The target was a fibronectin type-III domain-containing protein from the Bacteroidota/Chlorobiota group.

Target sequence: MKSMPVTNVSVTRGDENGEINITWDSLRHAELYVIQYGTGSRGDQKEDVSWKVADIINESNYTIKGLKKSKTYLFRVAAVTAKKQGPWSKTVKKSIDNN

Starting nanobody, numbered sequentially along its chain: QVQLQESGGGLVQAGGSLRLSCAASGGTFSSNFVAWFRQAPGKAREFAAGISLNYGRTDYEDSVKGRFTISRDNAKNTMYLQMNSLKPEDTAVYYCAAVGYDSELPNDPTGLERYWGKGTQVTVSS

A model of the two together, with the target as the first chain:
């Protein structure tokens, strides 16, 4: 069975400074999801993102903490099926408020 | 290479308890998502319980919530599944799983590795 990319990834402000909430549409047959975030070499450059794993979970939502204010981050999610990670979602950009 | 070995399965009467263990070698659980999956006869494998990579968040499939408790002992490199109030529908092969990135390829988005144990049979009689 071919894996499909995760869709409708949405990033919103979390409850505390440096937090964001990320949600997405669940995929049929996904066992887990990998959430990644990062910055480009010049902040928000997509081609040189140094991706970091935020978590690996079995739900379709997550809160990322400890992000630096006044920085722009890129986010993506992939489903993990029985044997492999599926394709990455479209990248979503969010700037962290400077308060 | 992480290698996983389950133990603690067996035959138990309904209402009874079992504790499954999963010992890891060749790596540690502290850097991996760790979980128990189960596969009942004639059914697809399903997630039962897991501990997330960050913050120690535990998650449970609805039918086991309140009855099963996942935990880990990082000093012993061992994960546990305490199963209480067992029901016949809990009969399945239980698999320990670990999911994470190879330590030799940090932050490589294509380096996700998944490791499975051989499984341990749990049979709950009525």
């Amino acid at each position: 069975m071919k894996s499909m990319p995760v869709t409708n990834v949405s990033v919103t402000r979390g409850d505390e400074n440096g937090e964001i909430n990320i949600t997405w549409d669940s995929l049929r047959h996904a066992e887990l999801y990998v959430i990644q975030y990062g910055t480009g070499s010049r902040g928000d450059q997509k081609e040189d993102v140094s991706w970091k794993v935020a978590d690996i979970i079995n739900e379709s939502n997550y809160t990322i903490k400890g992000l630096k204010k006044s920085k722009t981050y890129l986010f993506r999610v992939a489903a993990v099926t029985a044997k492999k990670q599926g394709p990455w979602s479209k990248t979503v950009k969010k700037s962290i408020d400077n308060n | 290479q992480v290698q996983l070995q389950e133990s603690g399965g067996g035959l138990v009467q309904a209402g009874g308890s079992l504790r499954l263990s999963c010992a890891a070698s060749g790596g540690t659980f502290s850097s991996n998502f760790v979980a128990w999956f189960r596969q009942a006869p004639g059914k697809a494998r399903e997630f039962a319980a897991g501990i997330s990579l960050n913050y120690g968040r535990t998650d449970y499939e609805d039918s086991v919530k309140g009855r099963f408790t996942i935990s880990r002992d990082n000093a012993k490199n061992t994960m546990y599944l305490q199963m209480n109030s067992l029901k016949p529908e809990d009969t399945a092969v239980y698999y320990c799983a670990a999911v994470g990135y190879d330590s030799e390829l940090p932050n490589d988005p294509t380096g996700l590795e998944r490791y499975w144990g051989k499984g341990t049979q749990v049979t709950v009689s009525s």

All structures and binding outcomes here were predicted by computation, and none came from an assay.

The first variant, Pro106Val in the binder's CDR3, was predicted to bind about as tightly as the starting design, our initial reference. Proline had no stable contact, whereas valine made a backbone hydrogen bond to target Gln36 and rested against Lys52. These contacts brought no evident benefit, and the reference stayed.

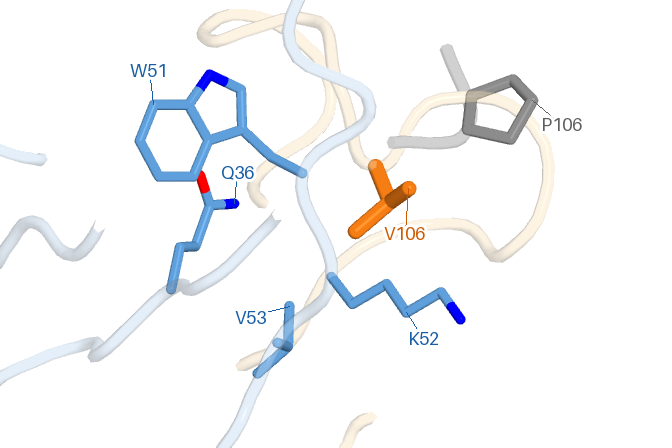
Pro106Val near target Gln36 and Lys52, with the old binder laid onto the new pose, the old side chain gray, the new one orange and target residues blue. Here and below, any dashes link polar atoms that lie close in one sampled model; the description keeps to bonds found in a majority of the models.

Modelled together, Tyr55Arg and Leu112Gln appeared to impair binding. In the reference, CDR2's Tyr55 lay against target Lys65, and CDR3's Leu112 against target Val80 and Gln85. The variant could not be placed reliably. A positive charge beside lysine or a polar group against valine may have been responsible.

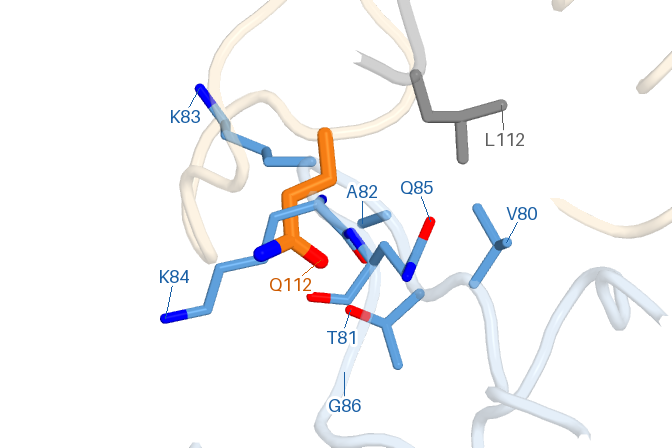
Leu112Gln near target Val80 and Gln85, with the variant laid onto the earlier pose.

In silico, the Arg57Tyr variant's affinity declined relative to the reference. This CDR2 arginine had formed a salt bridge with target Glu59. No dependable pose emerged, but perhaps tyrosine gave up the charge pair without fitting well enough to compensate.

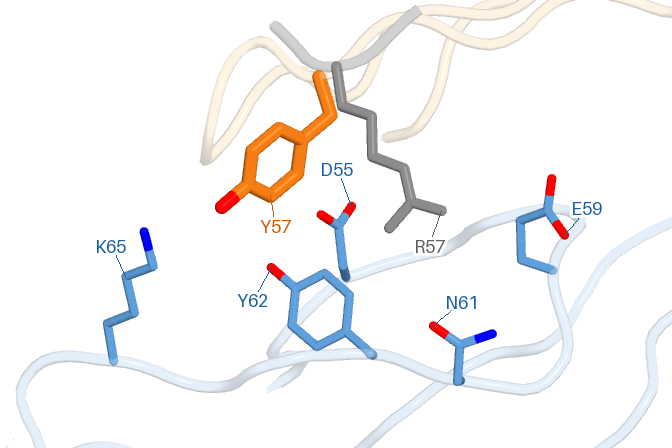
Arg57Tyr near target Glu59 and Tyr62.

Phe33Met, Leu53Ser and Pro109Asn together left the binder's predicted affinity on par with the reference. In CDR1, methionine kept phenylalanine's packing against target Leu32 and Ile56 and added Ile57. Serine lost leucine's backbone hydrogen bond to target Asp55, while asparagine settled against target Gln85, which proline had only grazed. Gains and losses may have cancelled, and none of these mutations was kept.

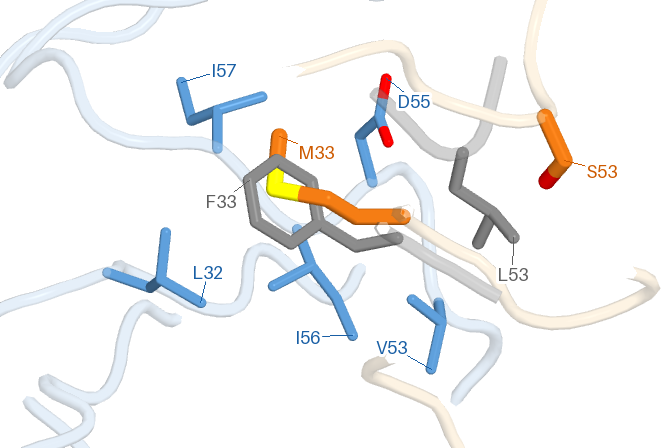
Phe33Met and Leu53Ser near target Leu32, Asp55, Ile56 and Ile57.

With Phe33Tyr, Arg57Leu and Arg114Tyr in place, computed binding was stronger, and this variant became the reference. Binder Tyr33 extended its packing to target Ile57, and Leu57 traded the Glu59 salt bridge for nonpolar contact with target Tyr62. In CDR3, Tyr114 replaced arginine's salt bridge to target Glu31 with a hydrogen bond, gave up bonds to the target backbone, and lay against Val80 and Lys83. The binder's Arg45 also lost its salt bridge to Glu31, so these charge pairs seemed dispensable in this combination.

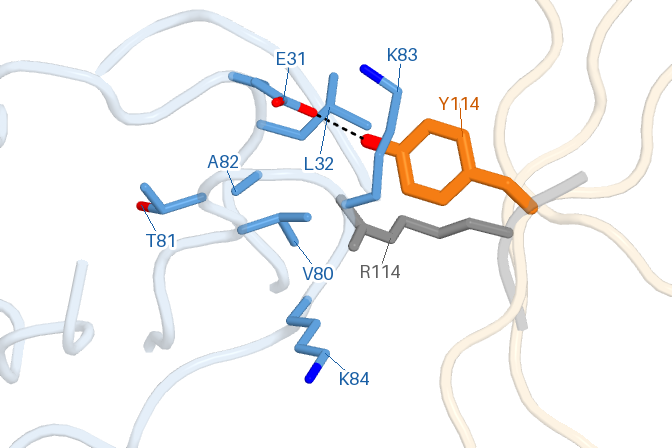
Arg114Tyr near target Glu31, Val80 and Lys83.

With Pro106Val on this new reference, predicted affinity fell. Proline had only brushed target Gln36, and the valine variant had no trustworthy pose. So faint a contact did not explain the decline.

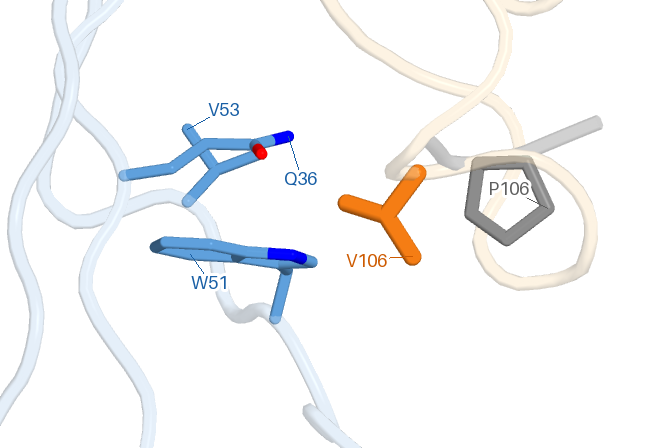
Pro106Val near target Gln36, Trp51 and Val53.

The Tyr114Arg variant was predicted to bind far less tightly than the reference. Reverting removed the ring that lay against target Val80 and Lys83 and the hydroxyl that bonded to Glu31, and the binder's placement became uncertain. Arginine had served in the starting design, but this background apparently depended on tyrosine.

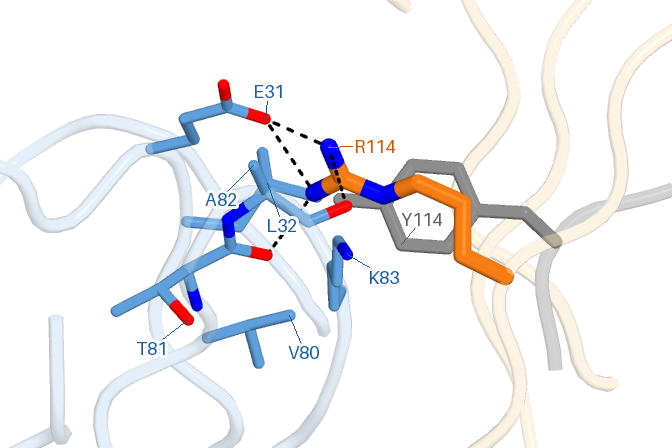
Tyr114Arg near target Glu31, Val80 and Lys83.

Asp59Tyr and Pro106Val, modelled together, appeared to enhance binding, and both were carried forward. In CDR2, Asp59 had hydrogen-bonded to target Asn58 but sat near the like charge of Glu59. Tyrosine removed that repulsion and spread across target Ile57, Asn58 and Glu59, while binder Tyr33 gained a hydrogen bond to Asn58. Val106 made its backbone bond to target Gln36. Since valine alone had hurt the same reference, Tyr59 probably drove the gain.

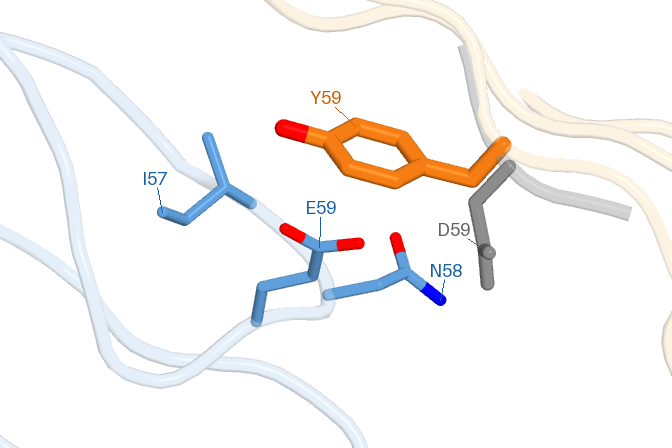
Asp59Tyr near target Ile57, Asn58 and Glu59.

In silico, the affinity of a variant with Asn54Thr, Tyr59Trp and Tyr114Phe declined. Threonine kept asparagine's hydrogen bond to the backbone of target Ala54 but lost the backbone bond to Asp55, and neighbouring binder Leu53 lost its packing. Phenylalanine, lacking a hydroxyl, could not bond to target Glu31. Tryptophan added hydrogen bonds to target Asn58 and Glu59, but the losses may have mattered more.

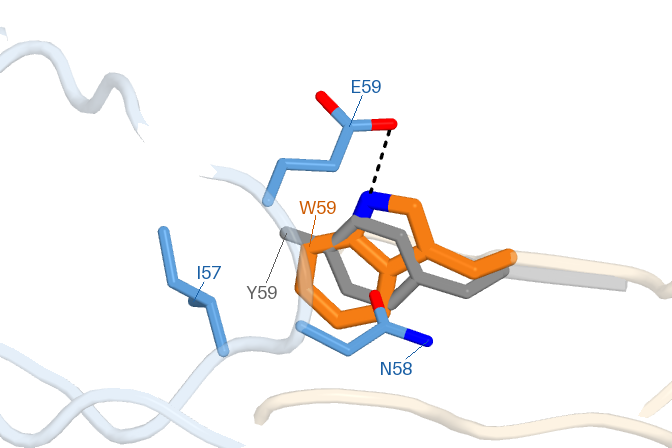
Tyr59Trp near target Ile57, Asn58 and Glu59.

In predicted binding, Asn107Asp made the binder superior to the reference, which it replaced. This CDR3 position exchanged packing against target Trp51 for a backbone hydrogen bond to Trp88. The new negative charge may also have suited the target's nearby Arg76.

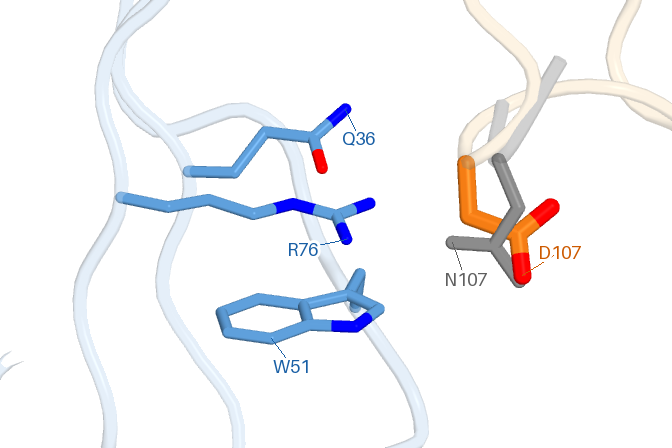
Asn107Asp near target Gln36, Trp51 and Arg76.

With Ser52Gly, Leu57Phe and Pro109Gln in place, computed binding was far weaker. Position 52 touched the target only lightly either way. Phenylalanine lost leucine's contact with target Tyr62, and glutamine lost proline's contacts with target Gln85 and Trp88. The backbone bonds from binder Val106 and Asp107 also disappeared, suggesting that CDR3 had loosened, though no single mutation could be blamed.

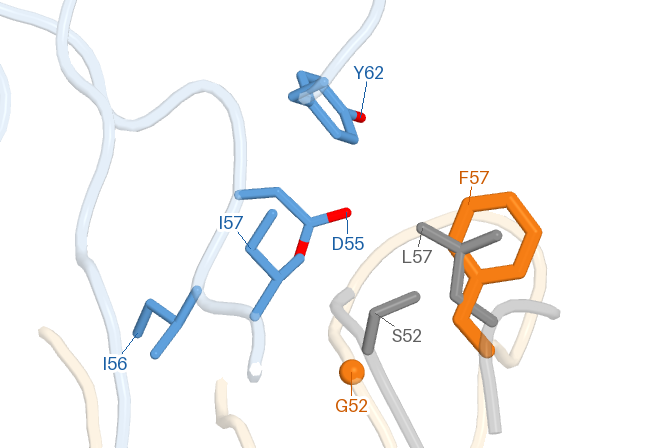
Leu57Phe and Ser52Gly near target Asp55, Ile56, Ile57 and Tyr62.

With Asn54Tyr, predicted affinity fell sharply. This CDR2 asparagine had hydrogen-bonded to the backbone of target Ala54 and made a backbone bond to Asp55, whereas tyrosine merely leaned on Ala54. A bulky ring probably could not reproduce that close polar fit along the target strand.

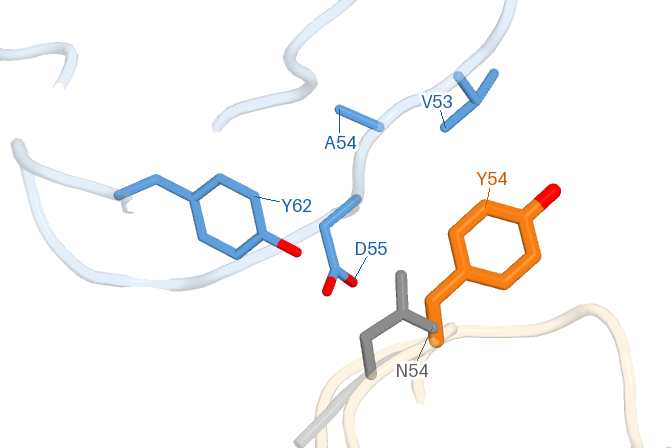
Asn54Tyr near target Ala54 and Asp55.

The Glu113Lys variant was expected to bind about as tightly as the reference and was not kept. Neither side chain at this CDR3 position engaged the target consistently, which likely explained why reversing the charge mattered so little.

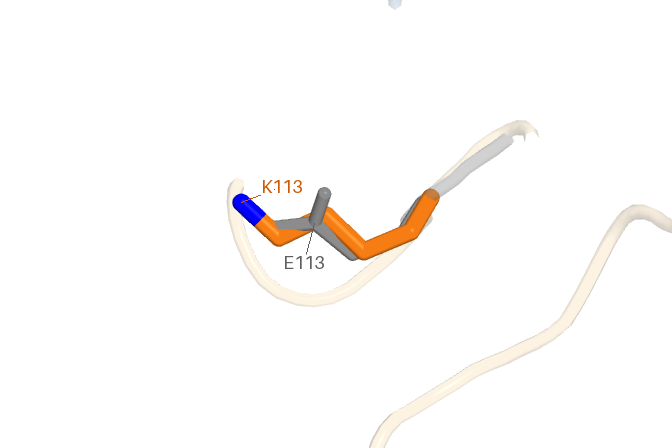
Glu113Lys, with no target residue close enough to be drawn.

When Tyr33Arg was modelled, it appeared to impair binding severely. Tyrosine had covered target Leu32 and Ile56 and hydrogen-bonded to Asn58. The variant's pose was unresolved, but a charged group presumably suited this hydrophobic patch poorly, given that phenylalanine, methionine and tyrosine had all packed there.

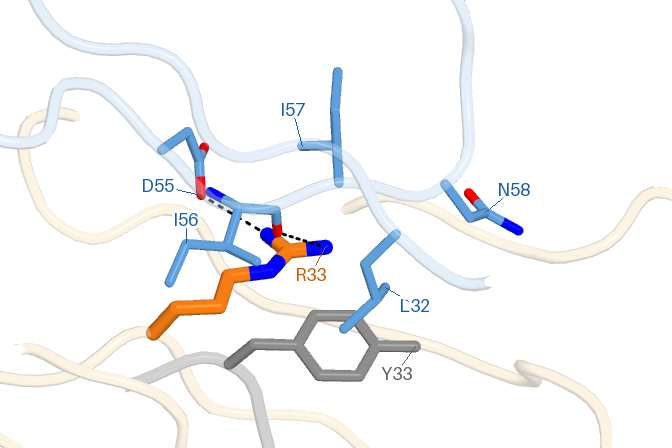
Tyr33Arg near target Leu32, Ile56 and Asn58.

In silico, the Val34Leu variant's affinity improved, making it the new reference. Neither residue at this CDR1 position made lasting contact with the target, so contacts did not explain the gain. Leucine may have altered the nanobody's internal packing beside Tyr33.

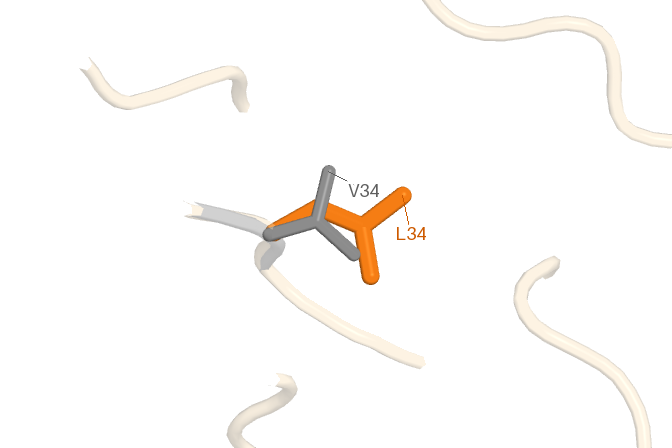
Val34Leu, with no target residue near enough to show.

Val99Ala made the binder far inferior to the reference in predicted binding. This CDR3 valine had sat against target Leu32, which the shorter alanine scarcely reached. Binder Phe37, Asp107 and Pro109 also lost contacts, with target Lys83, Trp88 and Gln85 respectively, so valine may have helped seat the wider interface.

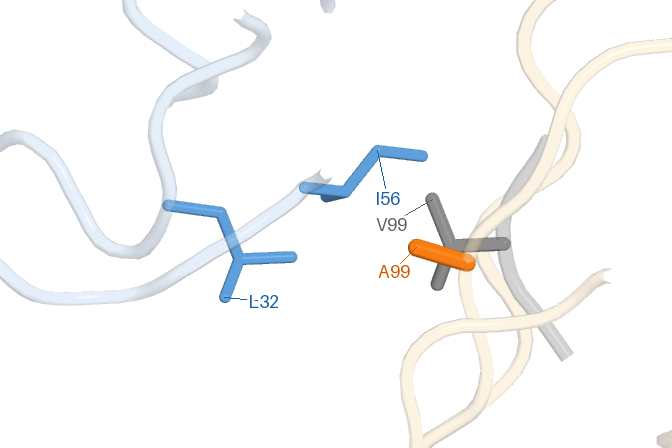
Val99Ala near target Leu32 and Ile56.

With Ser52Gly alone in place, computed binding was far weaker than for the reference. Serine had only skimmed target Asp55, Ile56 and Ile57, yet the variant found no convincing pose. Those contacts hardly accounted for the loss, and glycine may instead have made CDR2 too flexible.

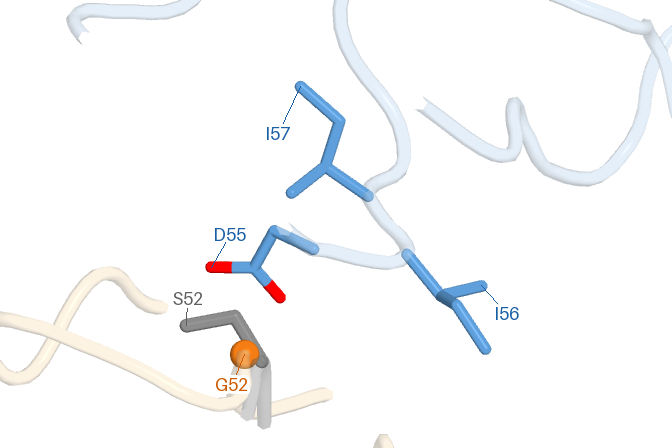
Ser52Gly near target Asp55, Ile56 and Ile57.

The best design carried Phe33Tyr, Val34Leu, Arg57Leu, Asp59Tyr, Pro106Val, Asn107Asp and Arg114Tyr. It had a confidently modelled interface and was predicted to bind far better than the starting nanobody.

Final sequence: QVQLQESGGGLVQAGGSLRLSCAASGGTFSSNYLAWFRQAPGKAREFAAGISLNYGLTYYEDSVKGRFTISRDNAKNTMYLQMNSLKPEDTAVYYCAAVGYDSELVDDPTGLEYYWGKGTQVTVSS

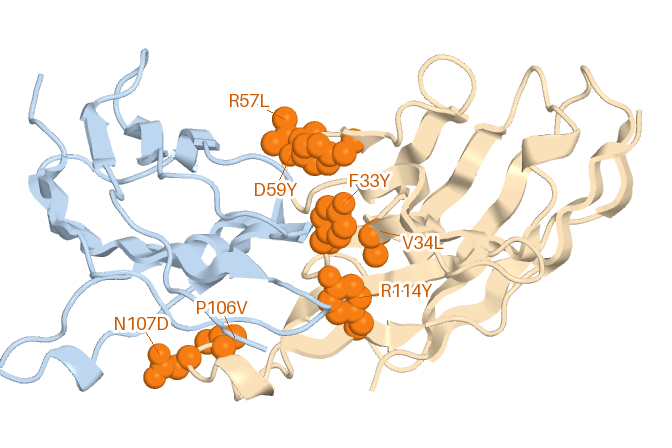
The whole final complex, with the target pale blue, the binder pale orange and side chains that differ from the start as orange spheres.

So what did this target want? The predictions favored tyrosines that combined broad packing with polar character: binder Tyr33 over target Leu32, Ile56 and Asn58, Tyr59 across target Ile57 to Glu59, and Tyr114 against target Val80 and Lys83 while bonding to Glu31. They also favored aliphatic side chains of the right reach, with binder Val99 on target Leu32, Leu57 on Tyr62 and Leu112 on Val80.

Polar contacts complemented that packing. Binder Leu53 and Asn54 hydrogen-bonded along the target strand at Ala54 and Asp55, and in the final model binder Asp107 joined its backbone bond to target Trp88 with a salt bridge to Arg76. The binder's Ser52 and Leu34 were preferred despite little or no contact, perhaps because they supported the loops.

On the binder, the predictions argued against arginine at 33, a return to arginine at 114, glycine at 52, a bulky ring at 54 and a shorter side chain at 99. Less directly, they discouraged aromatic rings at 57 and an acidic residue facing the target's Glu59.